User: A phenylalanine sits amid the helices of this site, with a cluster of glutamates nearby. The target is a rubrerythrin diiron-binding domain-containing protein from Rhodospirillales: MTTKVALFLAHALAMENEAADRYDELADSMEVHNNQDVADLFRQMSKFSRLHGASVAERASKYDLPKLKSWQYRWNTPEPPEVGTPGAAHYMMTAWHALDFALENEKRGHRFYADEAAGSDDKDVRALAAEMAEEEQEHVAELEKWIARTPKPENDWADDPDDALVAD

The starting nanobody is: EVQLVESGGGLVQTGGSLRLSCTASGSISSLKLMGWYRQVPGTQYELVAGIMRSDVTYYEDSVKGRFTISRDNAKNTLYLQMNSLKPEDTGMYYCAGHKTLFKIDSWGQGTQVTVSS

This is the structural model for those sequences.
């Protein structure tokens, strides 16, 4: 029988592992595009997401965790400004877009935990969710600092993607 | 605010062991995370091993099964037991304390570990 705590822990673990995997991918892309300091940030974020996942797994060790469907925890890929261009390619090509992609997904994660902390009828879920929301807020705050000092590319996505790639 | 002082580094042969110690000038029980960071010259710092306030531990894959992190809150000391050392473990090892995950609030001066073949 799945308890509300077990379901919540399964969700938290899946979200942390998803984030760690996505941060490693973003770091790889930033290295290829010579954005080493942002790549280093994403590596650090991956390691901290792995640490959070290990902490959740330890708490979860006494529960029989349910399996989740991927849409319940996977990061959303932003749509490119022009239809038909592979979206994954352009958000991984600049530091600003990569940071913005990560920030949007971390905000979704924080919102999930904050909603559980405010609204769950299980007091153990509320307490755990509040702790997780605080930790997700640290990720959000760090990404906001980096975006604030990262130049947004000229020739926003409203321009032709082919033209933007040539010009940049 | 809390000062950290590392010790226990040195030169050791492949397969050998070292025990690193990190003594704090104040209480470490409130830190969310304490960790050992390693820097190989010309590279970035990497978290090699960490211990949460809850005693949950983290190890980088390359050291799992060989390194053990522990702490003694009464002595305000963090330890890293390093067994089966390899040349690729060579580097400067730093003790760090975090009040929040992304800010190292306390950072030692480092202790050199050199593993010879």
């Amino acid at each position: 029988m799945t308890t509300k705590v077990a379901l919540f822990l399964a969700h938290a673990l899946a979200m942390e592992n998803e984030a760690a995997d996505r941060y490693d991918e973003l770091a790889d892309s930033m290295e290829v595009h010579n954005n080493q300091d942002v790549a280093d940030l994403f590596r650090q974020m991956s390691k901290f997401s792995r640490l959070h996942g290990a902490s959740v797994a330890e708490r979860a060790s006494k529960y029989d965790l349910p399996k989740l469907k991927s849409w319940q925890y996977r990061w959303n890929t932003p749509e490119p400004p022009e239809v038909g261009t592979p979206g994954a390619a352009h958000y991984m090509m600049t530091a600003w877009h990569a940071l913005d992609f990560a920030l949007e997904n971390e905000k979704r994660g924080h919102r999930f935990y904050a909603d559980e902390a405010a609204g769950s009828d299980d007091k153990d879920v509320r307490a755990l969710a509040a702790e997780m929301a605080e930790e997700e807020q640290e990720h959000v705050a760090e990404l906001e600092k980096w975006i604030a000092r990262t130049p947004k590319p000229e020739n926003d996505w409203a321009d032709d993607p082919d033209d933007a790639l040539v010009a940049d | 605010e809390v000062q950290l002082v590392e010790s226990g580094g040195g030169l050791v042969q492949t397969g050998g062991s070292l025990r690193l110690s990190c003594t704090a000038s104040g209480s470490i029980s409130s830190l969310k995370l304490m960790g050992w960071y390693r820097q190989v010259p010309g590279t970035q710092y990497e978290l090699v091993a960490g211990i949460m306030r809850s005693d949950v531990t983290y190890y980088e894959d390359s050291v799992k099964g060989r390194f053990t992190i522990s702490r003694d809150n009464a002595k305000n000391t963090l330890y890293l037991q390093m067994n089966s050392l390899k040349p690729e473990d060579t580097g400067m090892y730093y003790c760090a304390g975090h009040k929040t995950l992304f800010k190292i609030d306390s950072w030692g001066q480092g202790t050199q570990v050199t593993v010879s073949s």

How do they meet?

Model: All structures and outcomes here are computed, not measured. Numbering runs sequentially along each chain, not by an antibody scheme. The target's phenylalanine, Phe48, touches the binder's Leu33, Leu101 and Phe102. The binder's CDR2 loop lies against target Leu51 and Ser55, and its Lys32 forms a salt bridge with target Glu138.

User: The first trial changes the binder's Leu33 to Gly in CDR1 and Phe102 to Leu in CDR3. What happens?

Model: Computed binding goes down, and the variant has no reliable pose. Both mutations shrink side chains that cover target Phe48, so lost packing is plausible, though their effects cannot be separated.

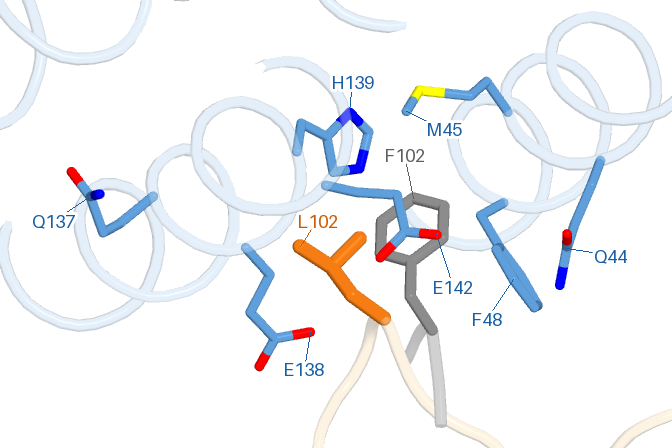
Phe102 to Leu, laid onto the earlier pose near target Met45, Phe48 and His139, with the old side chain gray, the new orange and target residues blue. Throughout, dashed lines are the polar contacts of just the one model drawn; the discussion ignores those that don't recur across predictions.

User: What about Leu101 to Arg, in CDR3?

Model: Predicted binding is reduced, with no trustworthy placement. The leucine packs against target Phe48 and His52, a spot that may be poorly suited to a long, charged side chain.

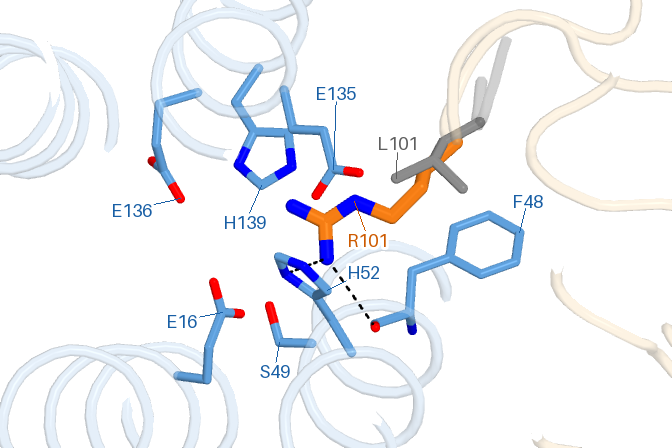
Leu101 to Arg near target Phe48, His52 and Glu135.

User: And Phe102 to Trp?

Model: Computed binding goes up sharply, making this the reference, the best design so far. Tryptophan keeps phenylalanine's contacts with target Gln44, Met45, Phe48, Glu138, His139 and Glu142, and also reaches Leu41. The larger ring probably fills this hollow better. Elsewhere, the binder's Lys32 switches from Glu138 to Glu135, and its Glu60 pairs with target Lys47.

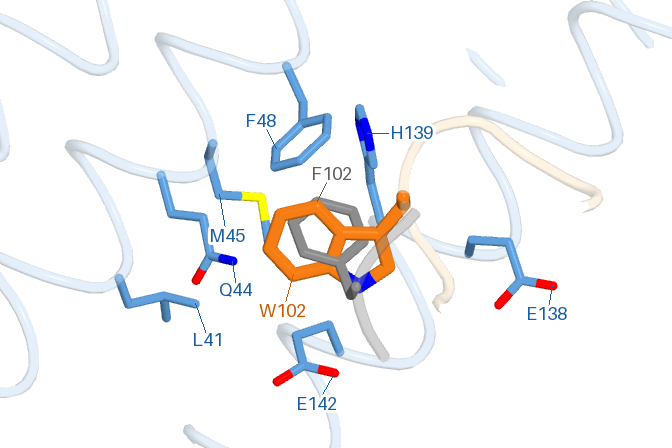
Phe102 to Trp among target Leu41, Met45, Phe48 and His139.

User: With Trp102 in place, how do Ser54 to Thr and Tyr58 to Ile fare in CDR2?

Model: Predicted binding is greatly reduced. Either residue at 54 only grazes target Glu58. The binder's Tyr58 rests on target Lys47 and Leu51, whereas isoleucine reaches only Leu51. That loss may matter, but neither mutation is isolated.

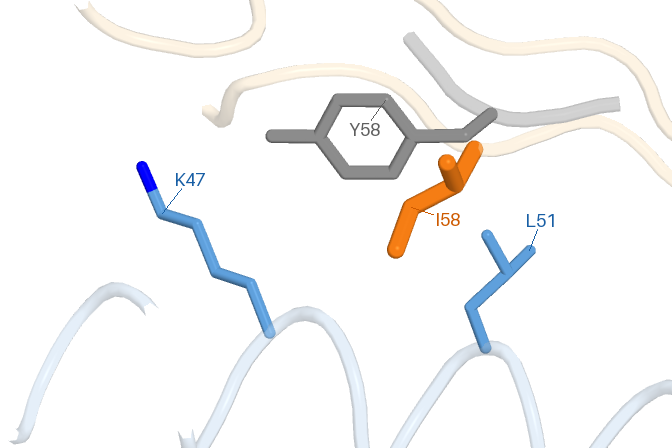
Tyr58 to Ile beside target Lys47 and Leu51.

User: What does Tyr58 to Trp do?

Model: It lowers computed binding. Tryptophan touches the same target residues, Lys47 and Leu51, so the contacts do not explain the drop.

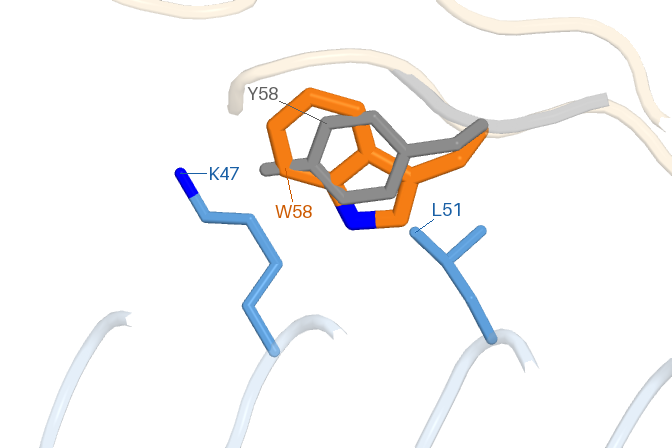
Tyr58 to Trp beside target Lys47 and Leu51.

User: How about Gly50 to Tyr, in CDR2?

Model: Computed binding falls a long way, and the pose becomes uncertain. The glycine has no stable contact with the target, and there may be no room for a bulky ring in its place.

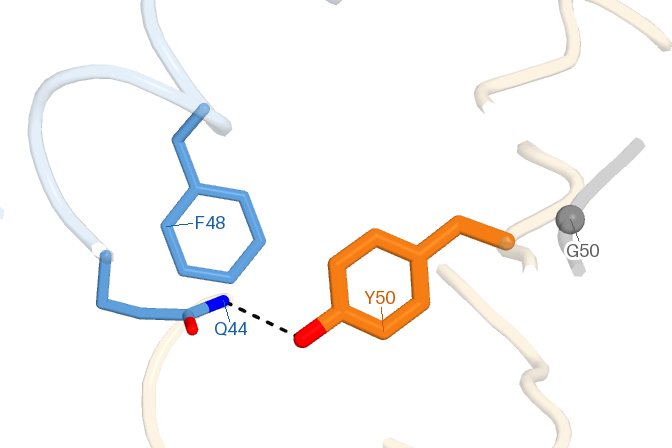
Gly50 to Tyr near target Gln44 and Phe48.

User: What comes of Lys32 to Arg, in CDR1?

Model: Predicted binding is improved, and Arg32 joins the reference. Lysine pairs only with target Glu135. Arginine bridges Glu134 and Glu135, packs against Glu131 and hydrogen-bonds to its backbone. Its broad guanidinium group likely suits this acidic cluster by engaging several partners together. The binder's Arg53 also gains a salt bridge to Glu131 and its Ser54 a hydrogen bond to Ser55, while Glu60 loses its pairing.

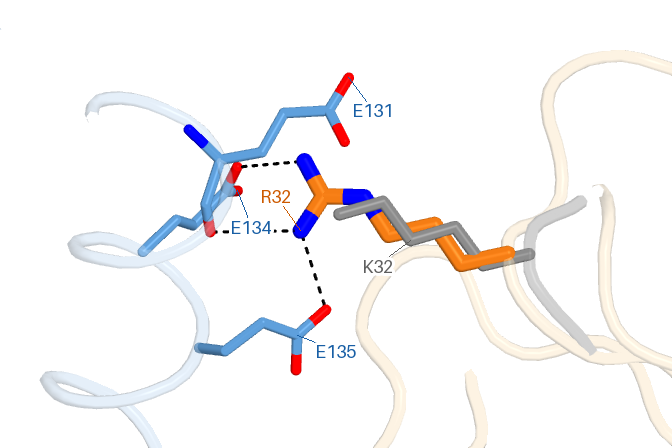
Lys32 to Arg with target Glu131, Glu134 and Glu135.

User: Next, Tyr58 to Met with Leu101 to Ile?

Model: Computed binding goes down steeply, leaving no dependable pose. In the reference, Leu101 lies against target His52 and Glu135, with a backbone hydrogen bond to the latter. Branching near the backbone could disturb that fit, or losing the ring at 58 could be responsible.

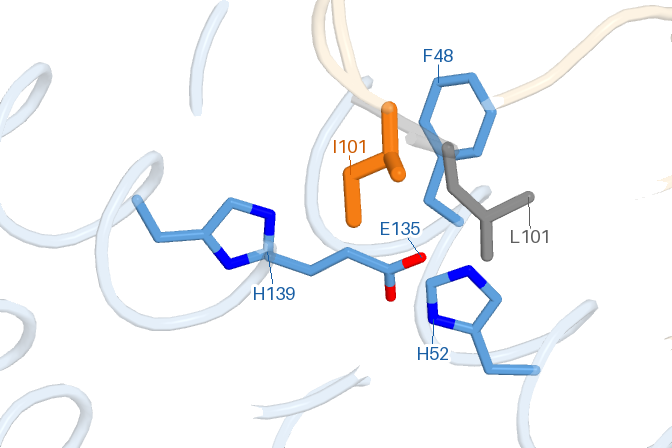
Leu101 to Ile near target Phe48, His52 and Glu135.

User: And Tyr58 to Trp together with Thr100 to Val, in CDR3?

Model: Predicted binding is essentially unchanged, so the reference stays. Tryptophan retains target Lys47 and Leu51, and valine, like threonine, touches Glu134 and Glu138. The binder's Leu33 and Leu47 lose contact with Phe48. Valine cannot be credited with offsetting tryptophan's earlier cost, because the reference has since changed.

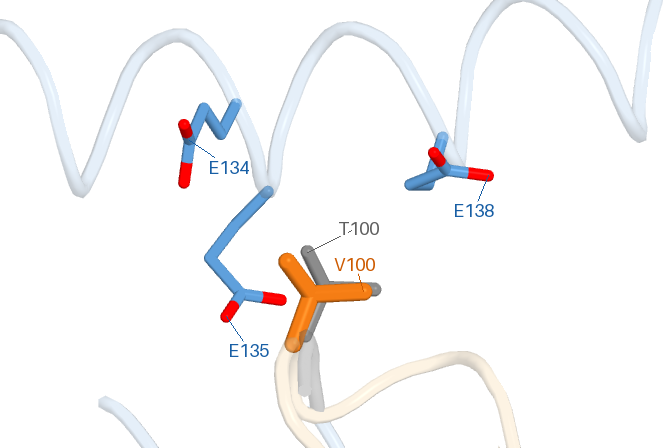
Thr100 to Val beside target Glu134, Glu135 and Glu138.

User: What follows from Arg53 to Gly and Val56 to Glu, both in CDR2?

Model: A large fall in computed binding, with no settled pose. Glycine cannot keep the salt bridge to target Glu131. Valine packs on target Ala54, Ser55 and Glu58, so its replacement would put like charges together. Either could contribute.

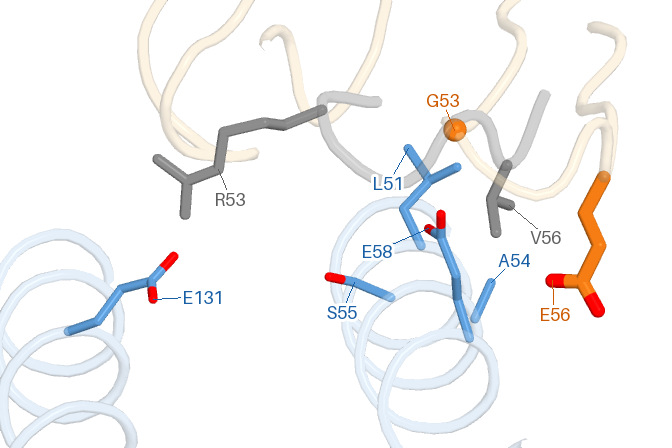
Val56 to Glu and Arg53 to Gly near target Ser55, Glu58 and Glu131.

User: How about Val56 to Ile with Tyr58 to Gln?

Model: Predicted binding is much reduced. Isoleucine keeps valine's contacts. Glutamine still touches target Leu51, but trades packing on Lys47 for a hydrogen bond to its backbone, and the binder's Ser54 loses its bond to Ser55. The new bond may be a poor substitute for a ring, though isoleucine could share the blame.

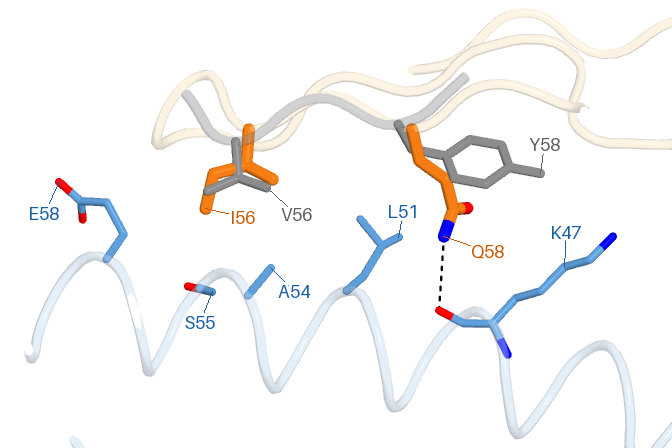
Val56 to Ile and Tyr58 to Gln along target Lys47, Leu51 and Ser55.

User: What of Tyr58 to Arg and Leu101 to Pro?

Model: Computed binding drops heavily, and the nanobody cannot be placed with confidence. Arginine would bring positive charge near target Lys47, while proline removes a backbone NH and constrains CDR3 where it bonds to Glu135. Both are possible causes.

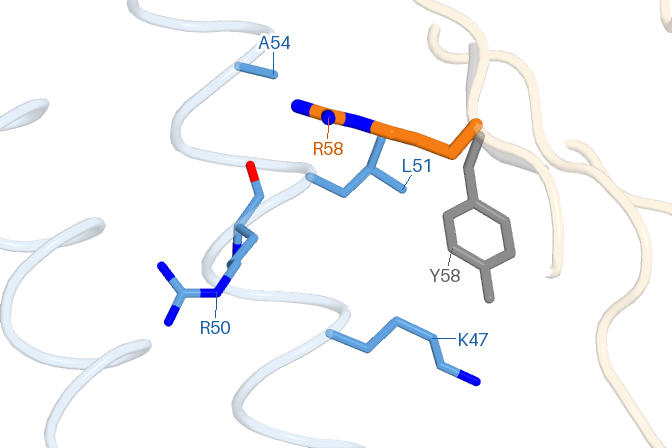
Tyr58 to Arg, laid onto the earlier pose near target Lys47, Arg50 and Leu51.

User: And Arg32 to Tyr with Tyr58 to Trp?

Model: Predicted binding is strongly reduced, and the pose is unreliable. Tyrosine cannot make arginine's salt bridges to target Glu134 and Glu135. That seems the likelier cause, since Trp58 is tolerated alongside Val100, but Tyr32 is not examined alone.

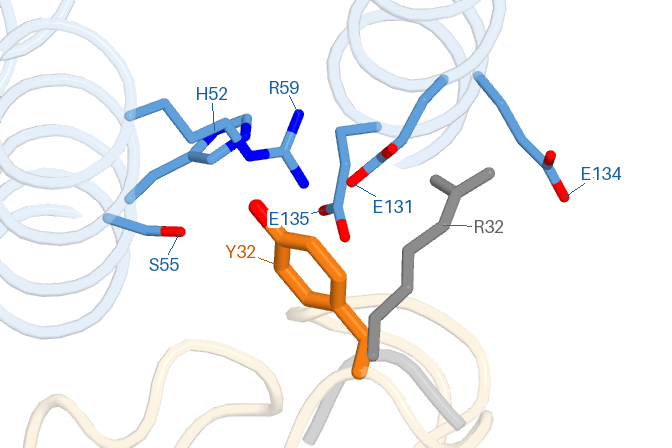
Arg32 to Tyr near target Glu131, Glu134 and Glu135.

User: How do Ser54 to Asp and Leu101 to Phe fare?

Model: Computed binding goes up, and both mutations enter the reference. Aspartate keeps the hydrogen bond to target Ser55 and adds packing on Ser55 and Glu58. Phenylalanine preserves leucine's contacts with His52 and Glu135, including the backbone bond, and extends to Leu51 and Ser55. Broader packing may explain the gain, which belongs to the pair.

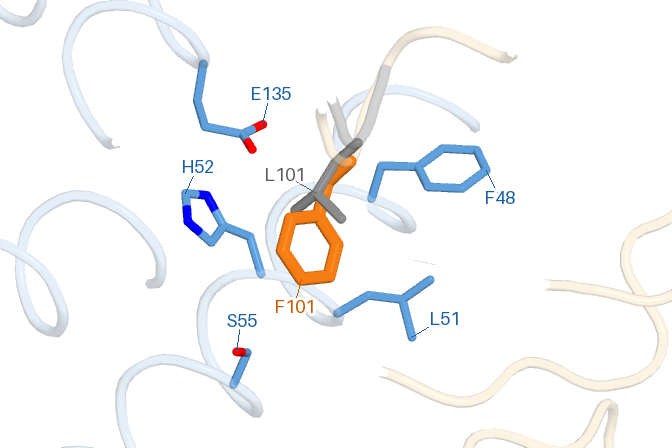
Leu101 to Phe among target Leu51, His52, Ser55 and Glu135.

User: And then Phe101 to Thr?

Model: Predicted binding is reduced. Threonine touches target Phe48 and His52 and hydrogen-bonds to His52 and Glu135, but gives up Leu51 and Ser55. The ring's coverage appears to be worth more than the extra polar bonds.

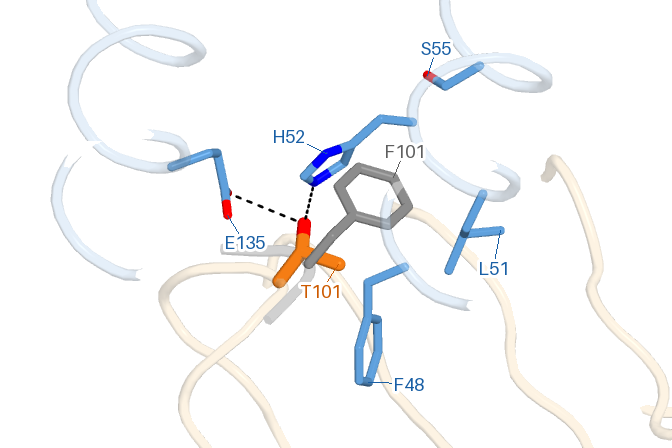
Phe101 to Thr among target Phe48, Leu51, His52 and Glu135.

User: Which design is best overall?

Model: The one combining Lys32 to Arg, Ser54 to Asp, Leu101 to Phe and Phe102 to Trp. Its predicted binding is far above the start's, with a confidently modelled interface: EVQLVESGGGLVQTGGSLRLSCTASGSISSLRLMGWYRQVPGTQYELVAGIMRDDVTYYEDSVKGRFTISRDNAKNTLYLQMNSLKPEDTGMYYCAGHKTFWKIDSWGQGTQVTVSS

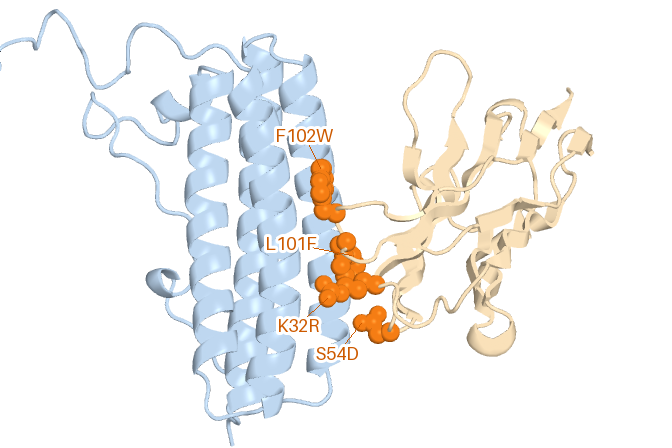
The final complex, target pale blue and binder pale orange, with side chains that differ from the start as orange spheres.

User: What does this target want from a binder?

Model: The predictions favor two large aromatic residues in CDR3: Trp102 in the hollow by target Leu41, Met45 and Phe48, and Phe101 across Leu51, His52 and Ser55. They also favor Arg32 against the acidic cluster of Glu131, Glu134 and Glu135, supported by the binder's Arg53. In CDR2, they favor keeping Tyr58 on target Leu51 and Gly50 small, while Asp54 has support only in combination with Phe101.

They disfavor arginine or threonine at binder position 101 and tyrosine at 50. Shrinking 33 and 102, removing the positive charge at 32 or 53, making 56 acidic and dropping the ring at 58 also look unfavorable, although that evidence comes only from paired mutations.